Reshaping a nanobody against a DUF1064 domain-containing protein

The starting design is a 124-residue nanobody that sits against strands and loops of its target, a DUF1064 domain-containing protein, using all three complementarity-determining regions (CDRs) and some framework. All structures and effects on binding described here are computed, not measured.

Target sequence: MNATEAKFANYLRGLEITGEILWWRHEGIKLQLADNTTLNVDFNVMYADGLLVMIDVKGAKAIIEEDAKVKMKVAAEQFPFVFRYAFPRQKKDGGGWIIEEI

Starting design: DVQLVESGGGLVQPGGSLRLSCAYSGSISGIYIIDWYRQAPGKERELVAGIFVFGRNYADSTNYADSVKGRFTISRDSAKNTVYLQMNSLKPEDTAVYYCNAIVFRNRRKSDYWGQGTQVTVSS

Modelled complex:
């Protein structure tokens, strides 16, 4: 777990305490997209409304690699999950996390 | 409700093998996880292996703790409503009570079920 993922895990722990999420796991799932092609999503999360969400954490939106984008889009069409990216919000803009849909 | 029954534990020498079974009542439909946890005396319960089931049209996803990778294999037989943990190259450090856990995601709810555990002892 890198430093950015560790901060996100702490964020998720807070959401679990408040009841906004019911369950989460770090890298608990590897999705088979094709022969010899898999996707590891950083976090698996169930929200209080029952939505199962796979969240990939990045240090910034600009650093998302093209092959990672393709894998996430393919996964979103193949599996019954919602897929999102999460990146830190800059401190000057209030901090916290930006969560974006795929 | 889901009921889980573990079996297959026992006494085995170092280097030996065991296969644990977790049989669950009825069919579980939808998305679910079957995990194996273990707890040694004086230690916290730890995740050993898990299998994430997404439905008939999807391949299952498996995960393993680093301490058991290459030695343990989790598998599922849906016709028998059973998940297996094949444990090879067993070490004294693998001695623990092994628990089966099911997490079922259905009807916008999470349900969590535990078996009673089965003892595995690795000793010469």
């Amino acid at each position: 777990m890198n430093a950015t993922e560790a901060k996100f895990a702490n964020y998720l722990r807070g959401l679990e305490i408040t009841g906004e999420i019911l369950w989460w796991r770090h890298e608990g799932i590897k999705l088979q997209l094709a022969d010899n092609t898999t996707l590891n999503v950083d976090f698996n999360v169930m929200y209080a409304d029952g939505l199962l969400v796979m969240i990939d954490v990045k240090g910034a939106k600009a650093i998302i690699e093209e092959d990672a984008k393709v894998k996430m889009k393919v996964a979103a069409e193949q599996f019954p999950f919602v897929f999102r990216y999460a990146f830190p919000r800059q401190k000057k803009d209030g901090g916290g996390w930006i969560i974006e849909e795929i | 409700d889901v009921q889980l029954v573990e079996s297959g534990g026992g006494l085995v020498q170092p280097g030996g093998s065991l296969r644990l079974s977790c049989a669950y009542s009825g069919s579980i439909s939808g998305i679910y996880i079957i995990d194996w946890y273990r707890q040694a005396p004086g230690k916290e319960r730890e995740l050993v292996a898990g299998i994430f089931v997404f439905g008939r049209n999807y391949a299952d996803s498996t995960n393993y703790a680093d301490s058991v990778k290459g030695r343990f294999t989790i598998s599922r037989d849906s016709a028998k409503n059973t998940v297996y943990l094949q444990m090879n190259s067993l070490k004294p450090e693998d001695t623990a009570v092994y628990y089966c856990n099911a997490i079922v995601f259905r009807n916008r709810r999470k349900s969590d079920y535990w078996g009673q555990g089965t003892q595995v002892t690795v000793s010469s």

Numbering is sequential along each chain, and mutated positions are always the binder's. The binder's Ile33, Ile103 and Phe105 gather around target Trp23, while its Asp35 forms a salt bridge with target Arg25. CDR2 covers a hydrophobic patch including target Ile29, Phe79 and Phe81. This design is the initial running best.

The first variant has leucine in place of Phe54, which touches target Ile29, Leu31, Phe79 and Phe81 from CDR2, and tyrosine in place of Ser111, a CDR3 residue without steady contact. For binding, the pair is predicted to be beneficial, and both mutations are carried forward. Leu54 keeps Ile29 and Phe81, Tyr111 makes no steady contact, and the binder's Phe52 gains target Arg25 and Gly28. The smaller leucine may let CDR2 settle closer, though neither mutation is tested alone.

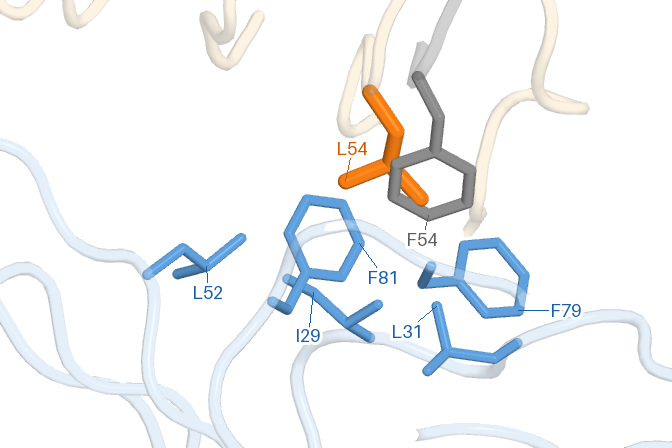
Leucine (new, orange) in place of Phe54 (old, gray), with target Ile29, Leu31, Phe79 and Phe81 in blue. Only one of the repeated predictions is pictured each time, with dashes for its possible hydrogen bonds; only those that persist from model to model count as bonds in the text.

Next, arginine replaces Asp35, the CDR1 partner of target Arg25, and glutamate replaces Arg108, which now rests on target Ala48 from CDR3. This variant is predicted to underperform the running best by far, with no reliable placement. Both charge reversals could repel, since Arg35 would face target Arg25 and Glu108 would lie near target Asp49.

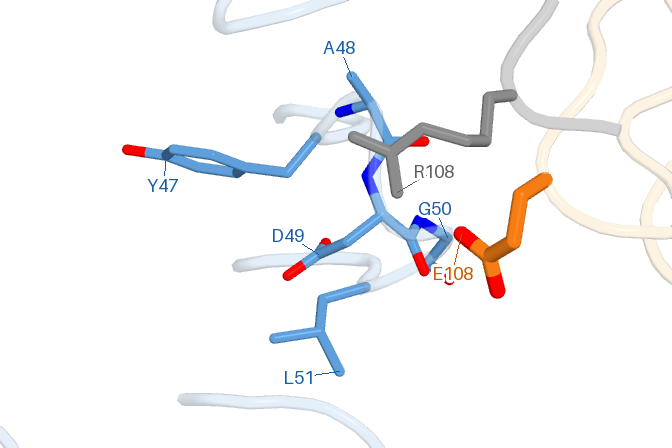
Glutamate in place of Arg108, laid onto the earlier pose, near target Ala48 and Asp49.

In CDR3, tyrosine takes the place of Ile103, which now only grazes target Trp23 and Arg25, and isoleucine that of Arg109, which brushes target Leu22. The pair is expected to hinder binding greatly. The new side chains make the same faint contacts, leaving the loss unexplained.

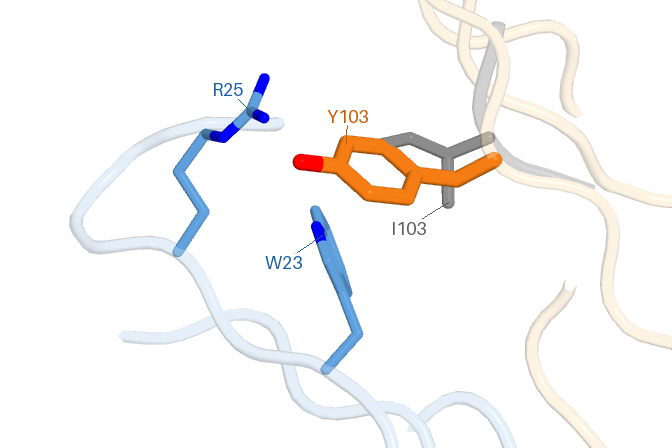
Tyrosine in place of Ile103, beside target Trp23 and Arg25.

Another variant has asparagine in place of Tyr58, which lies on target Phe79 and Pro80 from CDR2, and valine in place of Phe105, which covers target Leu22, Trp23 and Met46 from CDR3. Were the binder to take these on, the predicted result would be a large loss of binding. No dependable pose emerges, perhaps because two hydrophobic contacts shrink at once.

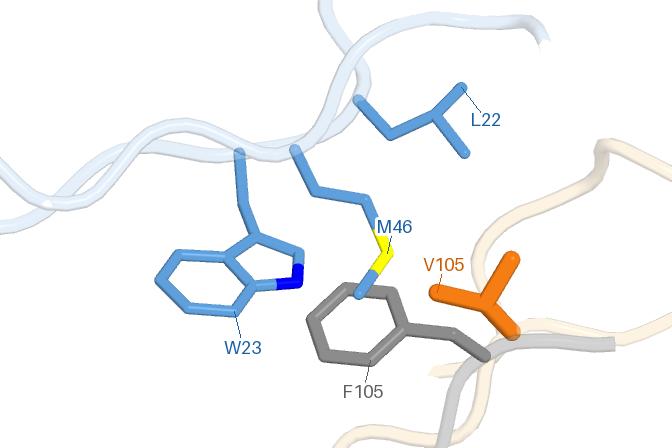
Valine in place of Phe105, with target Leu22, Trp23 and Met46.

Leucine then replaces Ile31, a CDR1 residue against target Leu52 and Phe81, while lysine replaces Phe105 over target Trp23 and its neighbours. The modelled interaction loses much strength against the running best, and the pose becomes uncertain. Putting a charge on a hydrophobic surface is a likelier cause than exchanging isoleucine for its isomer.

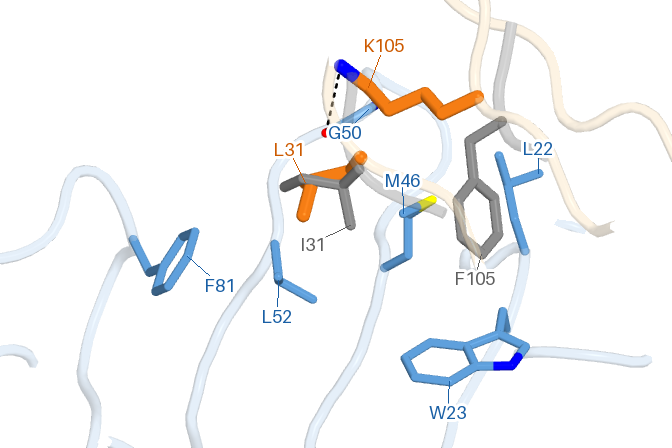
Lysine in place of Phe105 and leucine in place of Ile31, with target Trp23, Met46, Leu52 and Phe81.

Within CDR2, leucine replaces Phe52, which spans target Trp23, Arg25, Gly28 and Ile29, and aspartate replaces Tyr58, beside target Phe79 and Pro80. With these installed, the binder is predicted to be far inferior, and it cannot be placed with confidence. Aspartate probably suits its nonpolar neighbours poorly, and leucine may lack the necessary reach.

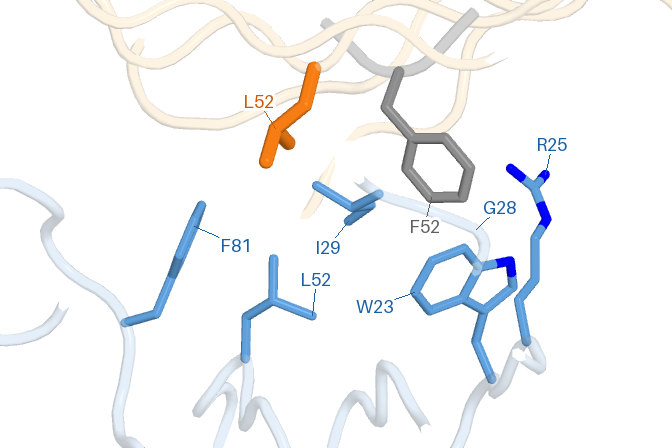
Leucine in place of Phe52, with target Trp23, Arg25, Gly28 and Ile29.

The following variant has glutamate in place of Leu54, between target Ile29 and Phe81, and asparagine in place of Arg109, at the edge of target Leu22. The computed effect is strongly detrimental, leaving no trustworthy pose. The cost of stripping water from a carboxylate among hydrophobic residues may be responsible.

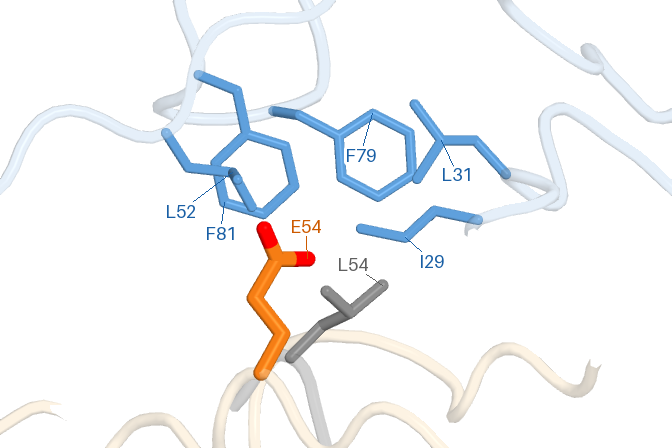
Glutamate in place of Leu54, laid onto the earlier pose, near target Ile29 and Phe81.

Tyrosine in place of Phe52 is then paired with alanine in place of Leu54, altering two residues that touch target Ile29. The variant falls far below the running best in predicted binding, with an unresolved pose. The added hydroxyl may lack a partner, and alanine would leave hydrophobic surface uncovered.

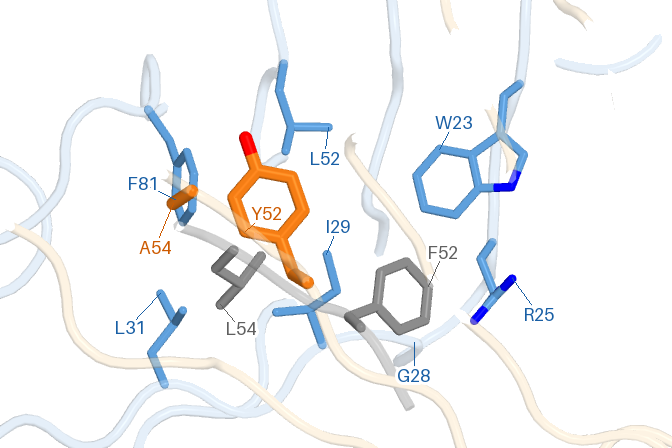
Tyrosine in place of Phe52 and alanine in place of Leu54, with target Trp23, Ile29 and Phe81.

Tyrosine next replaces Leu54, against target Ile29 and Phe81, and phenylalanine replaces Ile103, at the margin of target Trp23. These mutations are predicted to hinder binding severely, and no firm placement is found. Position 54 held a ring originally, so the hydroxyl or crowding at 103 seems more likely than ring size at 54.

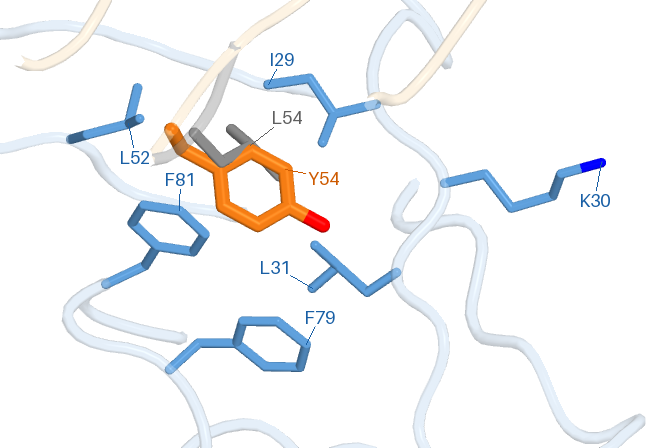
Tyrosine in place of Leu54, near target Ile29, Leu31 and Phe81.

Another pairing puts tryptophan in place of Tyr58, on target Phe79 and Pro80, and leucine in place of Phe105, on target Leu22, Trp23 and Met46. Adopting both would bring a predicted loss of binding. Trp58 keeps the old contacts and hydrogen-bonds to the backbone of target Gln78, while Leu105 touches target Met46 and Leu52 but leaves Leu22 and Trp23. That departure plausibly outweighs the added bond.

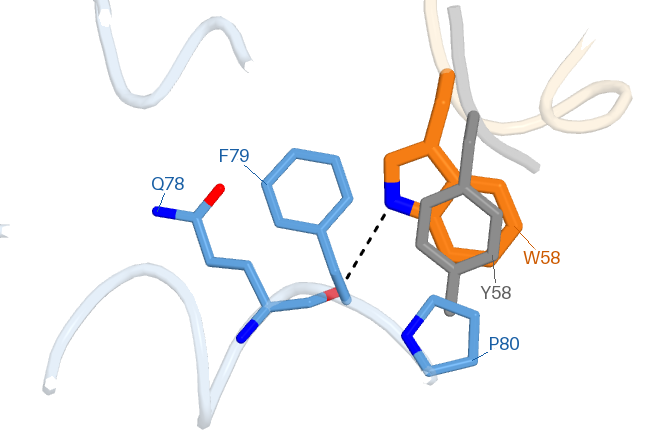
Tryptophan in place of Tyr58, with target Gln78, Phe79 and Pro80.

Glutamine then replaces Asp35, the partner of target Arg25, and tryptophan replaces Phe52, which stretches from target Trp23 to Ile29. The modelled interaction roughly keeps the strength of the running best, which is retained. Gln35 hydrogen-bonds to Arg25, and Trp52 extends to target Asn44, Met54 and Phe81 and bonds to the backbone of Gly28. This wider contact may offset the loss of the salt bridge and of a bond from the binder's Ser61 to the backbone of target Lys30.

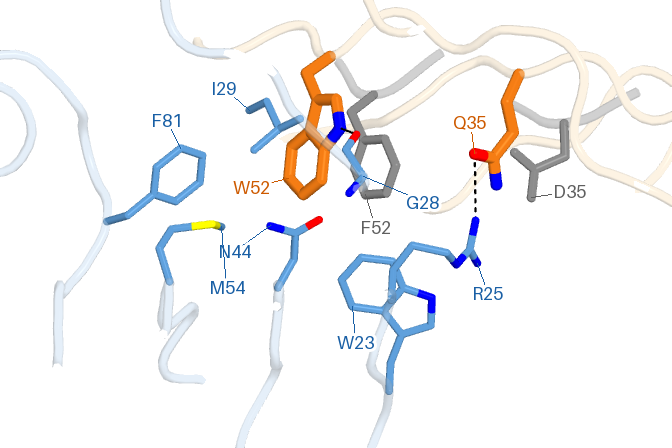
Tryptophan in place of Phe52 and glutamine in place of Asp35, with target Trp23, Arg25, Ile29 and Phe81.

The same two positions, both touching target Arg25, next receive asparagine in place of Asp35 and tyrosine in place of Phe52. This binder is expected to prove far inferior and has no convincing pose. Here the salt bridge goes, apparently without anything to compensate.

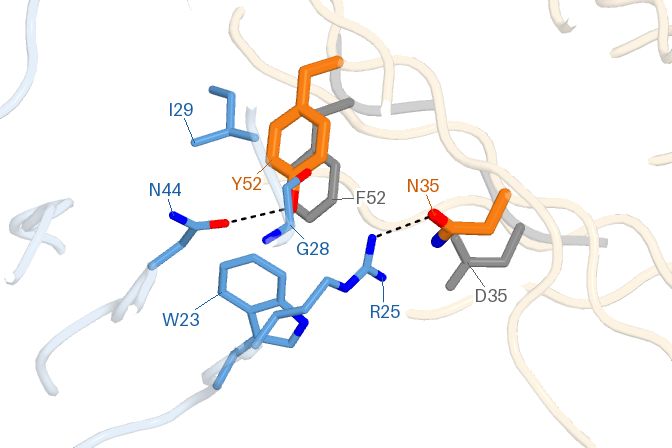
Tyrosine in place of Phe52 and asparagine in place of Asp35, with target Trp23, Arg25 and Ile29.

In CDR1, tryptophan replaces Ile33, which leans on target Trp23, and glutamine replaces Asp35, opposite target Arg25. The pair is predicted to be highly detrimental, and the pose is indeterminate. Trp33 may be too bulky, or Gln35 may be tolerable only alongside Trp52.

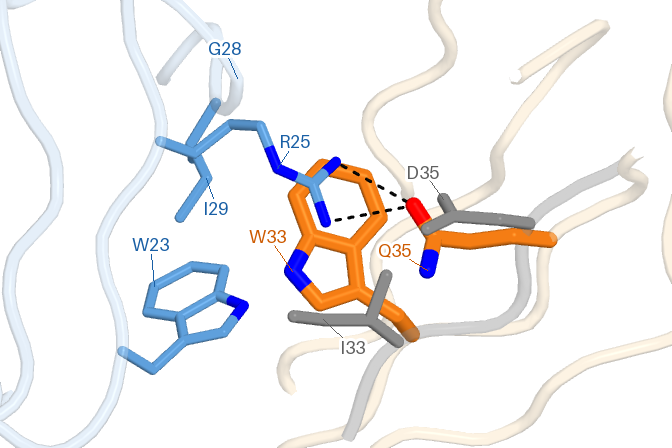
Tryptophan in place of Ile33 and glutamine in place of Asp35, near target Trp23 and Arg25.

A further variant has threonine in place of Asp35, at the salt bridge, and aspartate in place of Tyr58, against target Phe79 and Pro80. In prediction it trails the running best by a wide margin, without a settled pose. It probably suffers from removing a paired charge while adding an unpaired one.

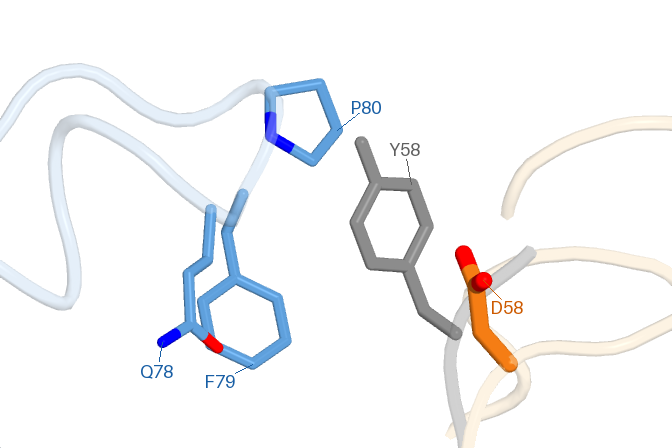
Aspartate in place of Tyr58, with target Gln78, Phe79 and Pro80.

Two conservative mutations follow: glutamate in place of Asp35, facing target Arg25, and tyrosine in place of Phe105, over target Leu22, Trp23 and Met46. Together they are computed to hinder binding sharply, yielding no reliable pose. Charge and ring both survive, which suggests that at least one site is sensitive to exact shape.

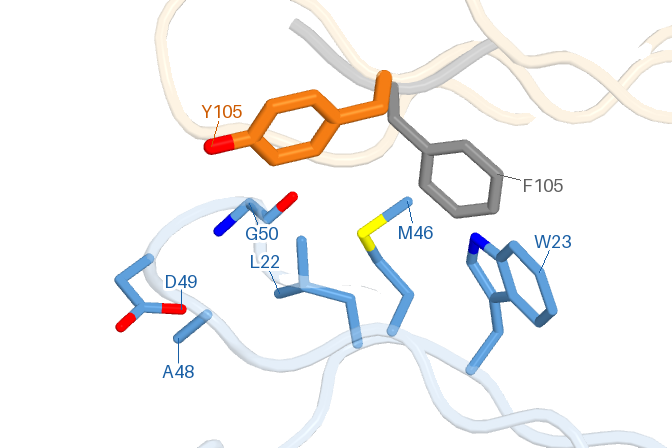
Tyrosine in place of Phe105, with target Leu22, Trp23, Met46 and Asp49.

Phenylalanine then replaces Tyr32, a CDR1 residue without steady contact, and threonine replaces Tyr58, on target Phe79 and Pro80. The predicted result is an improvement in binding, and both join the running best. Thr58 touches target Phe79 and Phe81, and the binder's Ile31 trades Phe81 for target Met46. Threonine's methyl group may fit the rings in a way that asparagine and aspartate cannot, although Phe32, still without steady contact, could act indirectly.

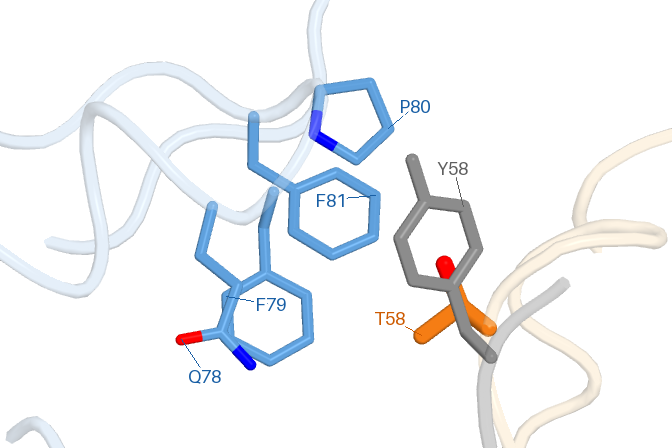
Threonine in place of Tyr58, with target Phe79, Pro80 and Phe81.

On this background, tryptophan replaces Phe52, across target Trp23 and Ile29, and serine replaces Leu54, against target Ile29 and Phe81. The modelled interaction loses strength against the running best. Trp52 makes its broad contacts again, but Ser54 touches only target Pro80, and the pose shifts, parting the binder's Thr58 from Phe81 and its Phe105 from target Leu22. Serine is probably too small and polar to stand in for leucine.

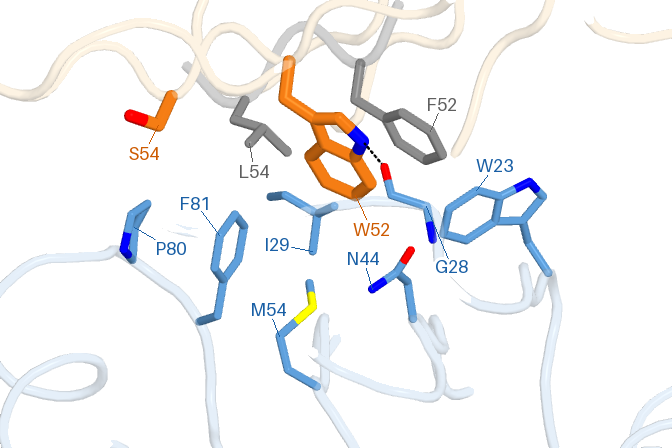
Tryptophan in place of Phe52 and serine in place of Leu54, with target Trp23, Ile29, Pro80 and Phe81.

Next come proline in place of Ile33 and methionine in place of Phe52, both of which touch target Trp23. With these installed, the binder is predicted to be superior, and it becomes the running best. Pro33 stays on Trp23, and Met52 lies against Trp23 and target Ile29. The binder's Ile31 regains target Phe81, and its Lys110 forms a salt bridge with target Glu16. Proline may stiffen CDR1 while flexible methionine adapts to the surface, but their contributions cannot be separated.

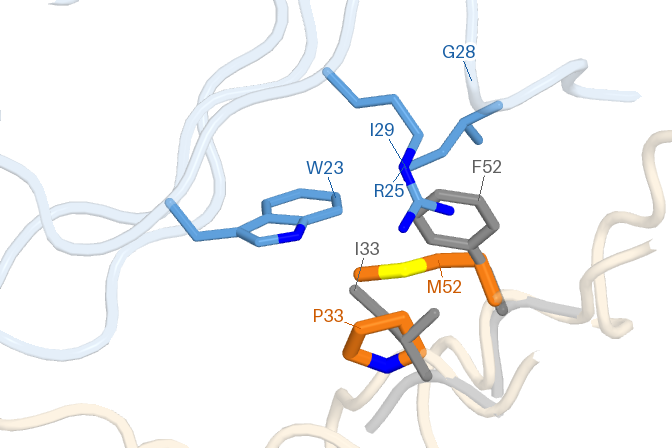
Methionine in place of Phe52 and proline in place of Ile33, with target Trp23 and Ile29.

Glutamine then replaces Met52, against target Trp23 and Ile29, and leucine replaces Arg108, on target Ala48. The predicted effect is severely detrimental, with no credible pose. Glutamine brings a polar amide to a hydrophobic contact, and leucine forfeits any attraction to nearby target Asp49.

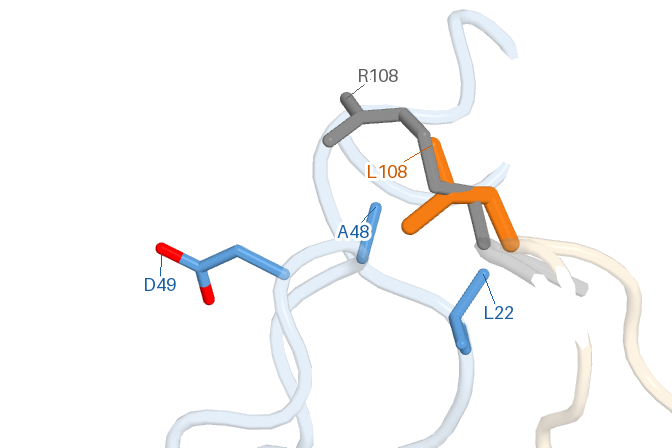
Leucine in place of Arg108, laid onto the earlier pose, near target Ala48 and Asp49.

The best design overall therefore carries Phe32, Pro33, Met52, Leu54, Thr58 and Tyr111. It has a confidently modelled interface and is predicted to bind far better than the starting design.

Final design: DVQLVESGGGLVQPGGSLRLSCAYSGSISGIFPIDWYRQAPGKERELVAGIMVLGRNTADSTNYADSVKGRFTISRDSAKNTVYLQMNSLKPEDTAVYYCNAIVFRNRRKYDYWGQGTQVTVSS

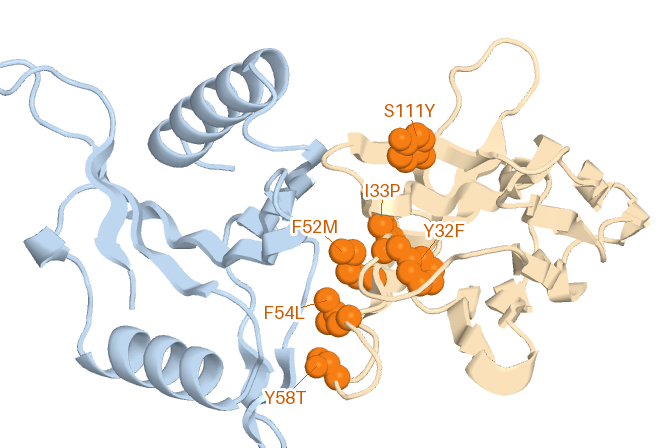
The final complex, with the target pale blue, the binder pale orange and side chains that differ from the start as orange spheres.

Since the mutations came in pairs, preferences at single positions remain inferences. Around target Trp23, the predictions favor phenylalanine at binder position 105, a compact nonpolar residue at 33, and methionine or phenylalanine at 52, where tryptophan may be tolerated. Toward target Phe81, they favor isoleucine at 31, leucine at 54 and threonine at 58. They favor surrounding this hydrophobic core with Asp35 against target Arg25, Lys110 against target Glu16, Arg108 beside target Ala48, and Ser61 bonded to the target backbone. They disfavor charges on the hydrophobic patches, strongly polar or very small residues at 52 and 54, aromatic bulk at 33 and 103, charge reversals at 35 and 108, and every tested replacement of Phe105.